Designing a nanobody against a bacterial tail protein

The target is a bacterial tail protein: MKLTLGVRTSSGTAAAAAWEIRTGATPGRVKLLELGFFLAAATASTYGLGRPAAIGDTPTTPVDLLQEDPNNVLATAIVQSALAWGTGPTVPTAYLRRISLPATVGTGVIWTWPEGLVIPVSSSIVLWNIGTNSVVDAYAVVEI

The starting nanobody, numbered sequentially along its chain: EVQLVESGGGLVQAGGSLRLSCVASGISVRDATLAWYRQPPGNERDWVATIKGDTLKYADSVKGRFTVSRDNAKNTLYLQMNSLEPEDTATYYCWDYRYLIWGQGTLVTVSS

All structures and outcomes here are computed predictions, and none rests on a measurement.

1. Q: Binder Y97, in CDR3, rests against target I55 and hydrogen-bonds to the backbone of target G56. Does the Y97T variant retain less affinity than the starting design? A: No, it is predicted to hold more, and it becomes the current lead. T97 only grazes target R22. Elsewhere, binder R45 gains a salt bridge to target D64, and binder W95 replaces W47 against target T58. The gain may come from this resettling of the interface, since the threonine itself contributes little contact.

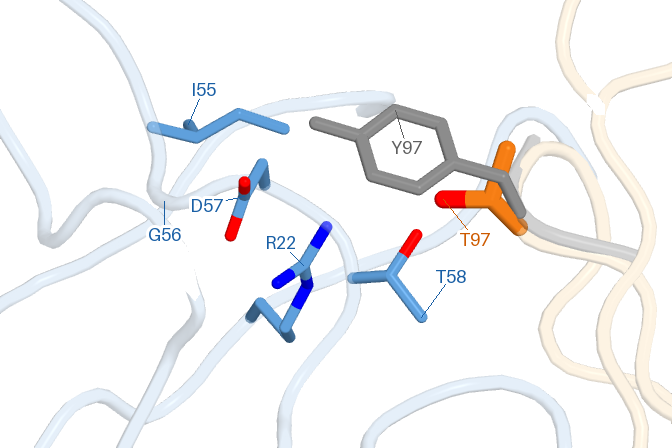
Y97T beside target R22, I55, G56, D57 and T58, with the old side chain gray, the new one orange and target residues blue. These views use one predicted model apiece and draw its polar contacts as dashes; a bond that most other predictions lack is treated as absent in the text.

2. Q: Binder T50, in CDR2, touches target T58. In CDR3, W95 lies against target T58 and P59 and hydrogen-bonds to Q80, while binder R98 pairs backbones with target A25. Is T50S + W95N + R98P positive, negative or null for affinity? A: Strongly negative, by prediction, with no reliable bound structure. Asparagine cannot cover the surface that tryptophan does, and proline lacks a backbone NH and restricts the loop. Either could matter, but the swaps are not separated here.

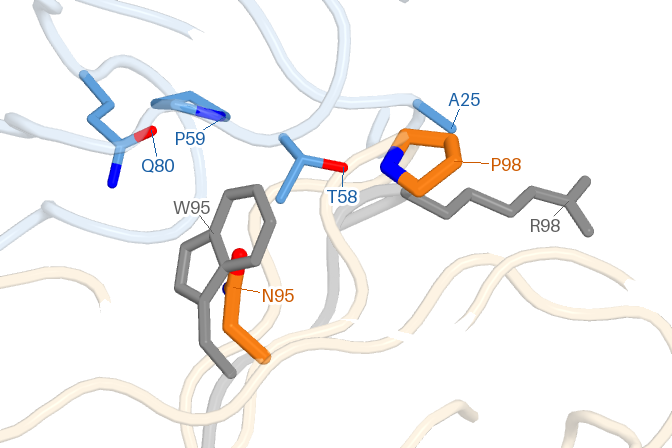
R98P and W95N with target A25, T58, P59 and Q80.

3. Q: Binder R98 leans on target A25 as well as bonding to its backbone. Does R98L make a better binder, a worse one or an equivalent? A: A predicted equivalent, so the current lead stays. L98 keeps both the packing and the hydrogen bond. A bond between backbones needs no particular side chain, which probably explains the tolerance.

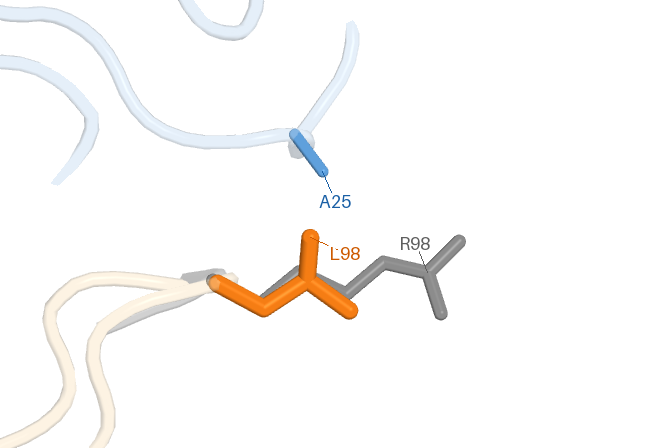
R98L next to target A25.

4. Q: Binder G53, in CDR2, makes no lasting contact with the target. If we introduce G53D, should we expect the binder to improve? A: No, expect no meaningful change, and the swap is set aside. D53 also finds no stable partner, so the added charge seems to have little to act on.

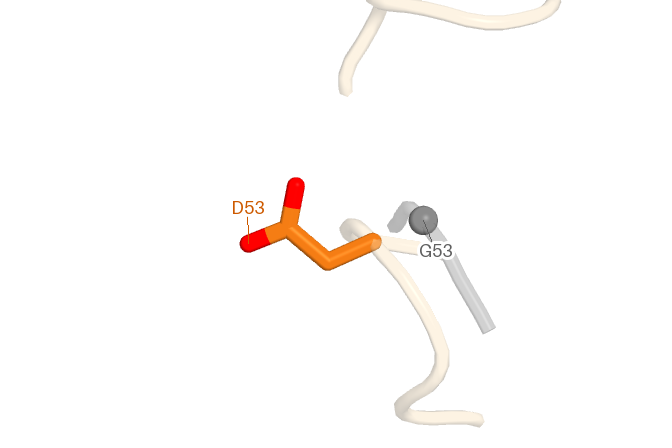
G53D, with no target residue near enough to draw.

5. Q: Binder T50 sits against target T58. After T50H, how well does the nanobody bind? A: Less well than the current lead, according to the prediction. H50 still touches T58 and adds a hydrogen bond to it, but the salt bridge from binder R45 to target D64 disappears. The larger ring may nudge the partners out of their best fit, costing more than the new bond returns.

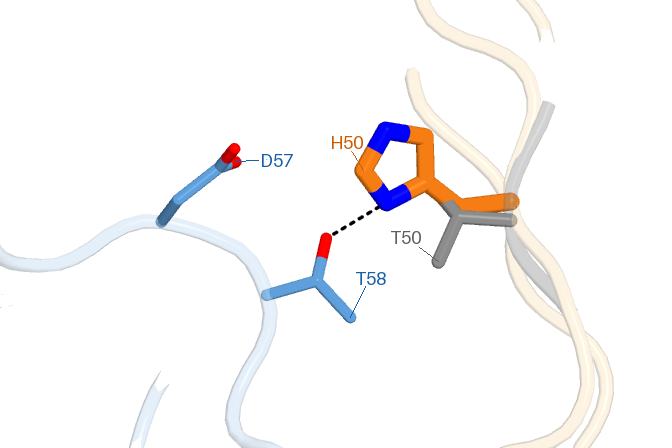
T50H beside target D57 and T58.

6. Q: Binder R98 meets target A25 through packing and a backbone hydrogen bond. What is the likely effect of R98K? A: No real change in predicted binding, and the current lead stands. K98 preserves both contacts. Arginine, lysine and leucine fare alike, which suggests that positive charge earns nothing here.

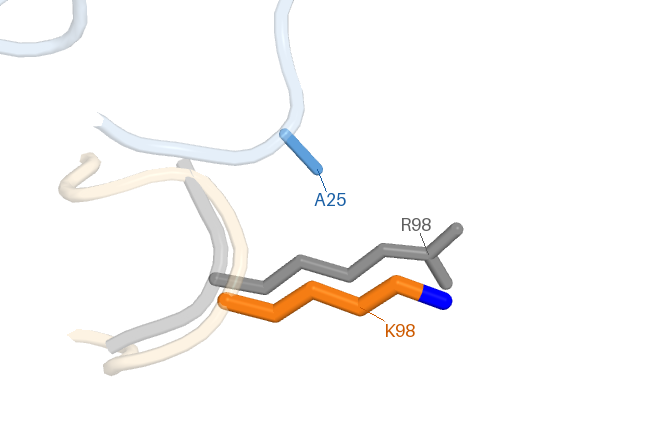
R98K next to target A25.

7. Q: In the binder's CDR3, Y99 rests on target A25 and I101 brushes target A77. Between them, L100 nestles among target R22, T23, G24, V79 and Q80, with its backbone hydrogen-bonded to Q80. Does Y99F + L100W + I101L retain less affinity than the current lead? A: Yes, it is predicted to retain far less, and no convincing complex emerges. Tryptophan may be too bulky for the niche that leucine fills, though the other swaps could share the blame.

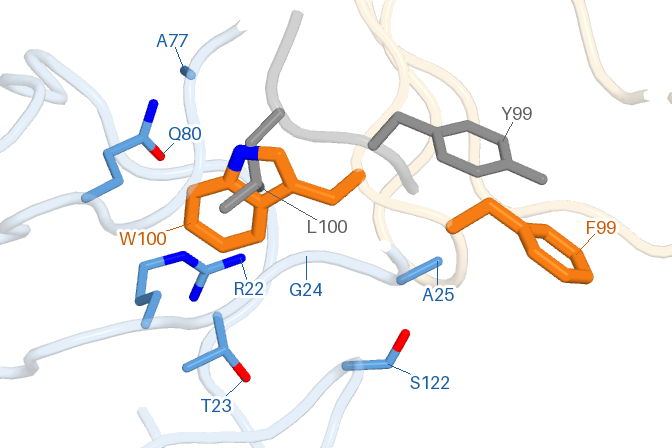
L100W and Y99F with target R22, T23, G24, A25, A77 and Q80.

8. Q: Binder W95 spans target T58 and P59 and hydrogen-bonds to target Q80. Is W95T positive, negative or null for affinity? A: Negative, with a large predicted loss and no dependable bound structure. This single swap shows that the current lead relies on W95. Threonine is probably too short to link the target's T58 loop to the strand carrying Q80, as the broad indole ring does.

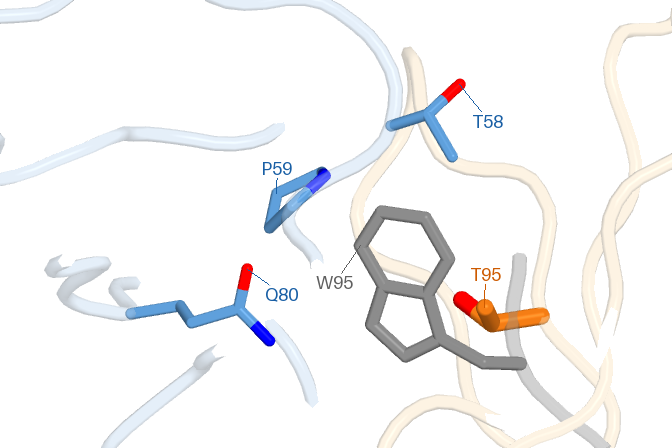
W95T with target T58, P59 and Q80.

9. Q: Binder T50 presents a short polar side chain to target T58. Does T50Q give a better binder, a worse one or an equivalent? A: A worse binder, as modelled. Q50 keeps the packing and hydrogen-bonds to T58, and binder K57 gains a salt bridge to target D57. These added contacts do not explain the decline. As with histidine, the longer side chain may be awkward to accommodate.

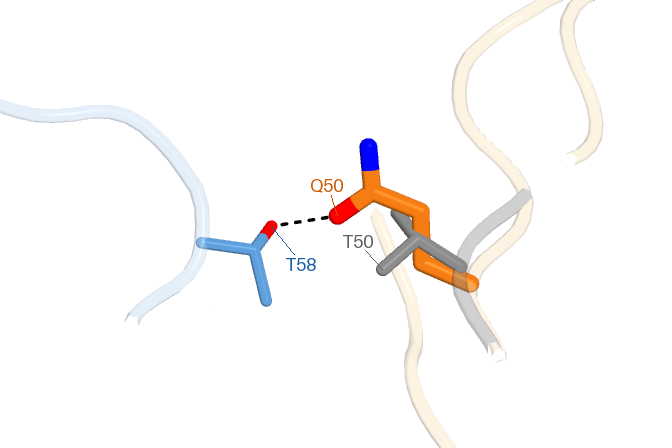
T50Q beside target T58.

10. Q: Binder T50, which touches target T58, is branched and carries a hydroxyl. If we introduce T50I, keeping the branch without the hydroxyl, should we expect improvement? A: No, expect a steep decline. The nanobody can no longer be placed on the target with confidence. Histidine, glutamine and isoleucine are all larger than threonine, and the nonpolar one fares worst, so both small size and polarity may matter.

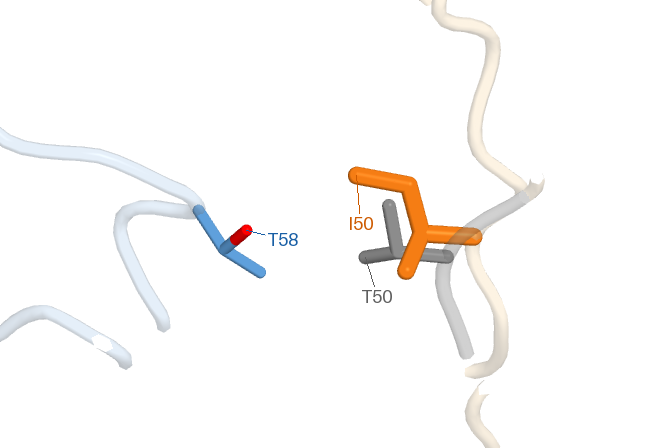
T50I beside target T58.

11. Q: Binder T50 touches target T58, binder R98 pairs with target A25, and binder L100 fits between target R22 to G24 on one side and V79 and Q80 on the other. After T50V + R98G + L100Y, how well does the nanobody bind? A: Far less well than before, by prediction, and its placement is uncertain. Valine removes a hydroxyl, glycine may loosen CDR3, and tyrosine may crowd the leucine niche. Crowding would also fit trial 7, but neither trial isolates position 100.

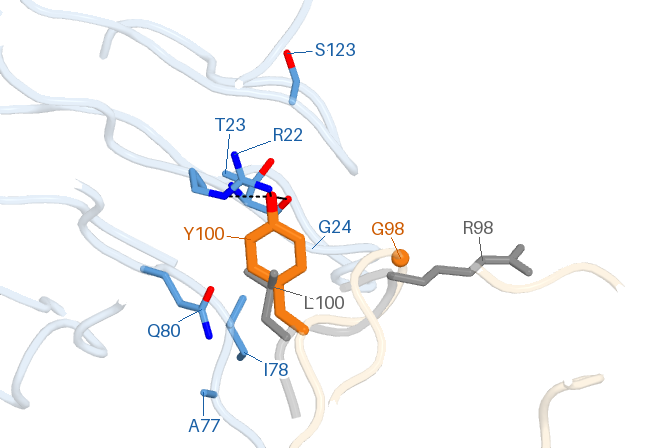
L100Y and R98G with target R22, T23, G24, A77, I78 and Q80.

12. Q: Binder G53 has no stable target partner, binder T97 skims target R22, and binder R98 holds target A25. What is the likely effect of G53D + T97Y + R98E? A: A large gain in predicted binding, and all three swaps pass into the current lead. D53 still has no partner, and E98 keeps the A25 contacts. The restored Y97 regains its bond to the target G56 backbone, but now lies against target R22, D57 and T58 and bonds to R22 through its own backbone. Tyrosine lost to threonine in trial 1, so its value seems to depend on the acidic swaps. Removing a positive charge near target R22 may let CDR3 settle closer, although E98 shows no salt bridge and is not tested alone.

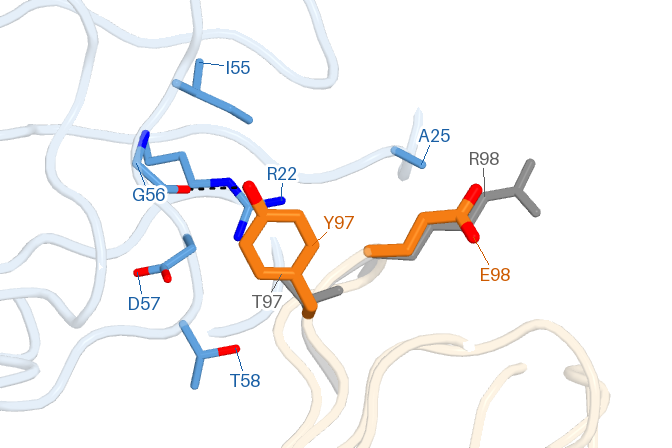
T97Y and R98E with target R22, A25, I55, G56, D57 and T58.

13. Q: Binder D31, in CDR1, and K52, in CDR2, lack lasting target contacts, while binder E98 packs and pairs with target A25. Does D31Y + K52R + E98R retain less affinity than the current lead? A: Yes, far less is predicted, with no trustworthy complex to inspect. The swaps remove two acids and add a base, which fits the idea that positive charge near target R22 is unwelcome in this arrangement. Effects from positions 31 and 52 cannot be excluded.

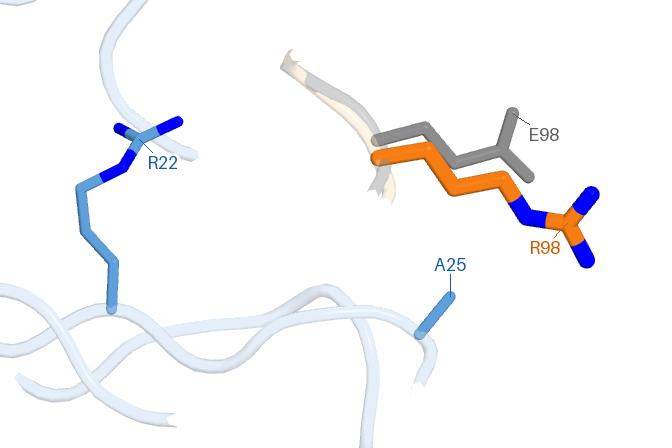
E98R with target R22 and A25.

14. Q: Binder Y99 lies against target A25. Is Y99L positive, negative or null for affinity? A: Sharply negative in the prediction, which yields no well-defined binding mode. The modest A25 contact hardly accounts for so large a loss. The flat aromatic ring may also support the shape of CDR3 in a way that branched leucine cannot.

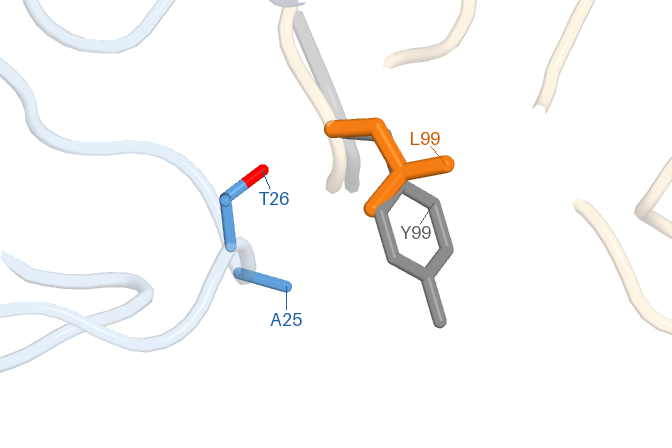
Y99L beside target A25 and T26.

15. Q: Binder W95 engages target T58, P59 and Q80, binder Y97 engages target R22, G56, D57 and T58, and binder E98 holds target A25. Does W95L + Y97S + E98N make a better binder, a worse one or an equivalent? A: A much worse binder, as computed. L95 scarcely reaches target Q80, S97 has no stable contact, and N98 keeps only the backbone bond. Binder L100 loses its bond to target Q80, though binder W47 picks up target T58. Shrinking both aromatic residues probably hollows out the centre of the interface, in line with trial 8.

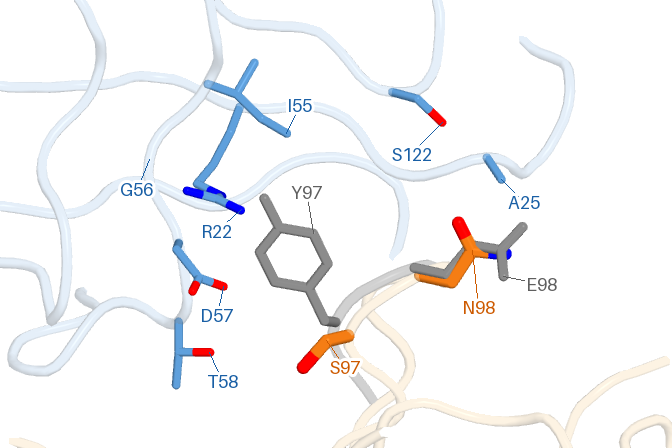
Y97S and E98N with target R22, A25, I55, G56, D57 and T58.

16. Q: Binder Y97 lies across target R22, D57 and T58, with hydrogen bonds to R22 and G56. Binder E98 pairs with target A25, and binder I101 grazes target A77. Should we expect Y97F + E98L + I101F to improve the binder? A: No, expect a large decline. F97 touches only target D57, L98 keeps the A25 contacts, and F101 meets target T76. Binder T50 and W95 leave target T58 and binder R45 loses its salt bridge, while binder W47 gains packing with target T58 and a backbone bond to T60. The tyrosine hydroxyl may help hold the ring in place, but the other swaps could also drive this shift.

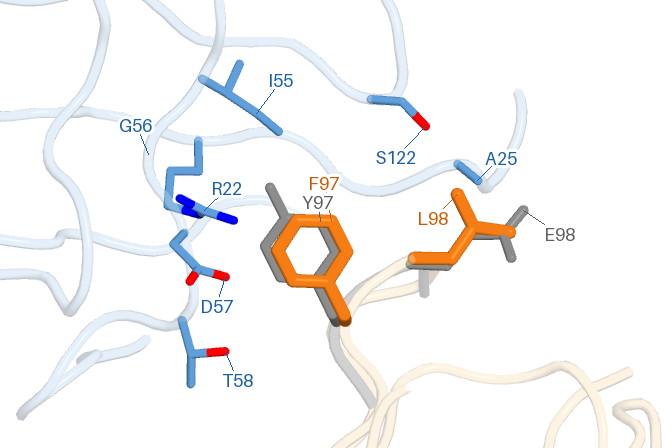
Y97F and E98L with target R22, A25, I55, G56, D57 and T58.

17. Q: Binder T33, in CDR1, just reaches target T58, binder Y97 links target R22 to G56, D57 and T58, and binder Y99 rests on target A25. After T33S + Y97K + Y99W, how well does the nanobody bind? A: Less well, the prediction says, so the current lead stays. K97 forms a salt bridge with target D57, and W99 covers target A25 and T26. However, S33 has no lasting contact, and binder T50 parts from target T58. A charge pair probably cannot replace the tyrosine's packing and hydrogen bonds, though each swap's share is unknown.

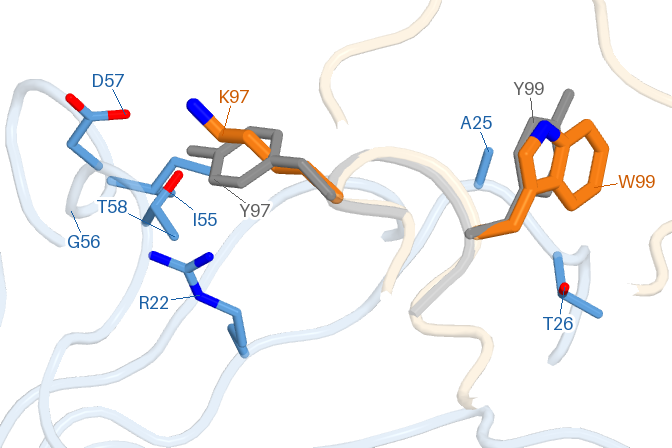
Y97K and Y99W with target R22, A25, T26, G56, D57 and T58.

The best design overall comes from trial 12: EVQLVESGGGLVQAGGSLRLSCVASGISVRDATLAWYRQPPGNERDWVATIKDDTLKYADSVKGRFTVSRDNAKNTLYLQMNSLEPEDTATYYCWDYEYLIWGQGTLVTVSS

Its predicted binding is far better than that of the starting nanobody. Because position 97 returns to tyrosine, the net change is only G53D + R98E.

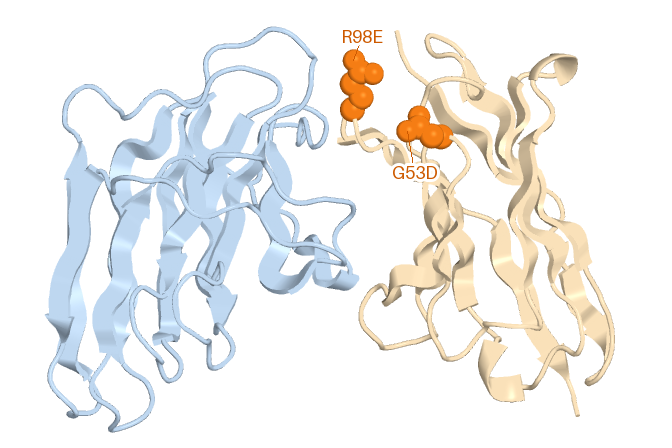
The final complex, with the target pale blue, the binder pale orange and the side chains that differ from the start as orange spheres.

Against this target, the predictions favor a CDR3 that joins the target's G56 to P59 loop with its R22 to A25 stretch and Q80. They favor tryptophan at binder position 95 and tyrosine at 99, where single swaps to smaller, nonaromatic residues cost heavily. Tyrosine at 97 offers both packing and hydrogen bonds, and it does best alongside D53 and E98. Leucine suits position 100, although the evidence against aromatic rings there comes only from combined swaps.

Binder position 98 bonds through its backbone and tolerates several side chains, but the best design carries glutamate there together with aspartate at 53, which changes little alone. At binder position 50, small, polar threonine is preferred against target T58. The unaltered framework completes the modelled interface: binder Y37 bonds to the target P59 backbone and joins W102 against target P62, binder W47 rests on target T60, and binder R45 pairs with target D64.

The predictions argue against enlarging position 50 or giving up the rings at 95 and 99, and more tentatively against proline or glycine at 98 or a return to positive charge there. They also give little reason to pursue a new hydrogen bond or salt bridge for its own sake, since several variants gain one and still fall behind.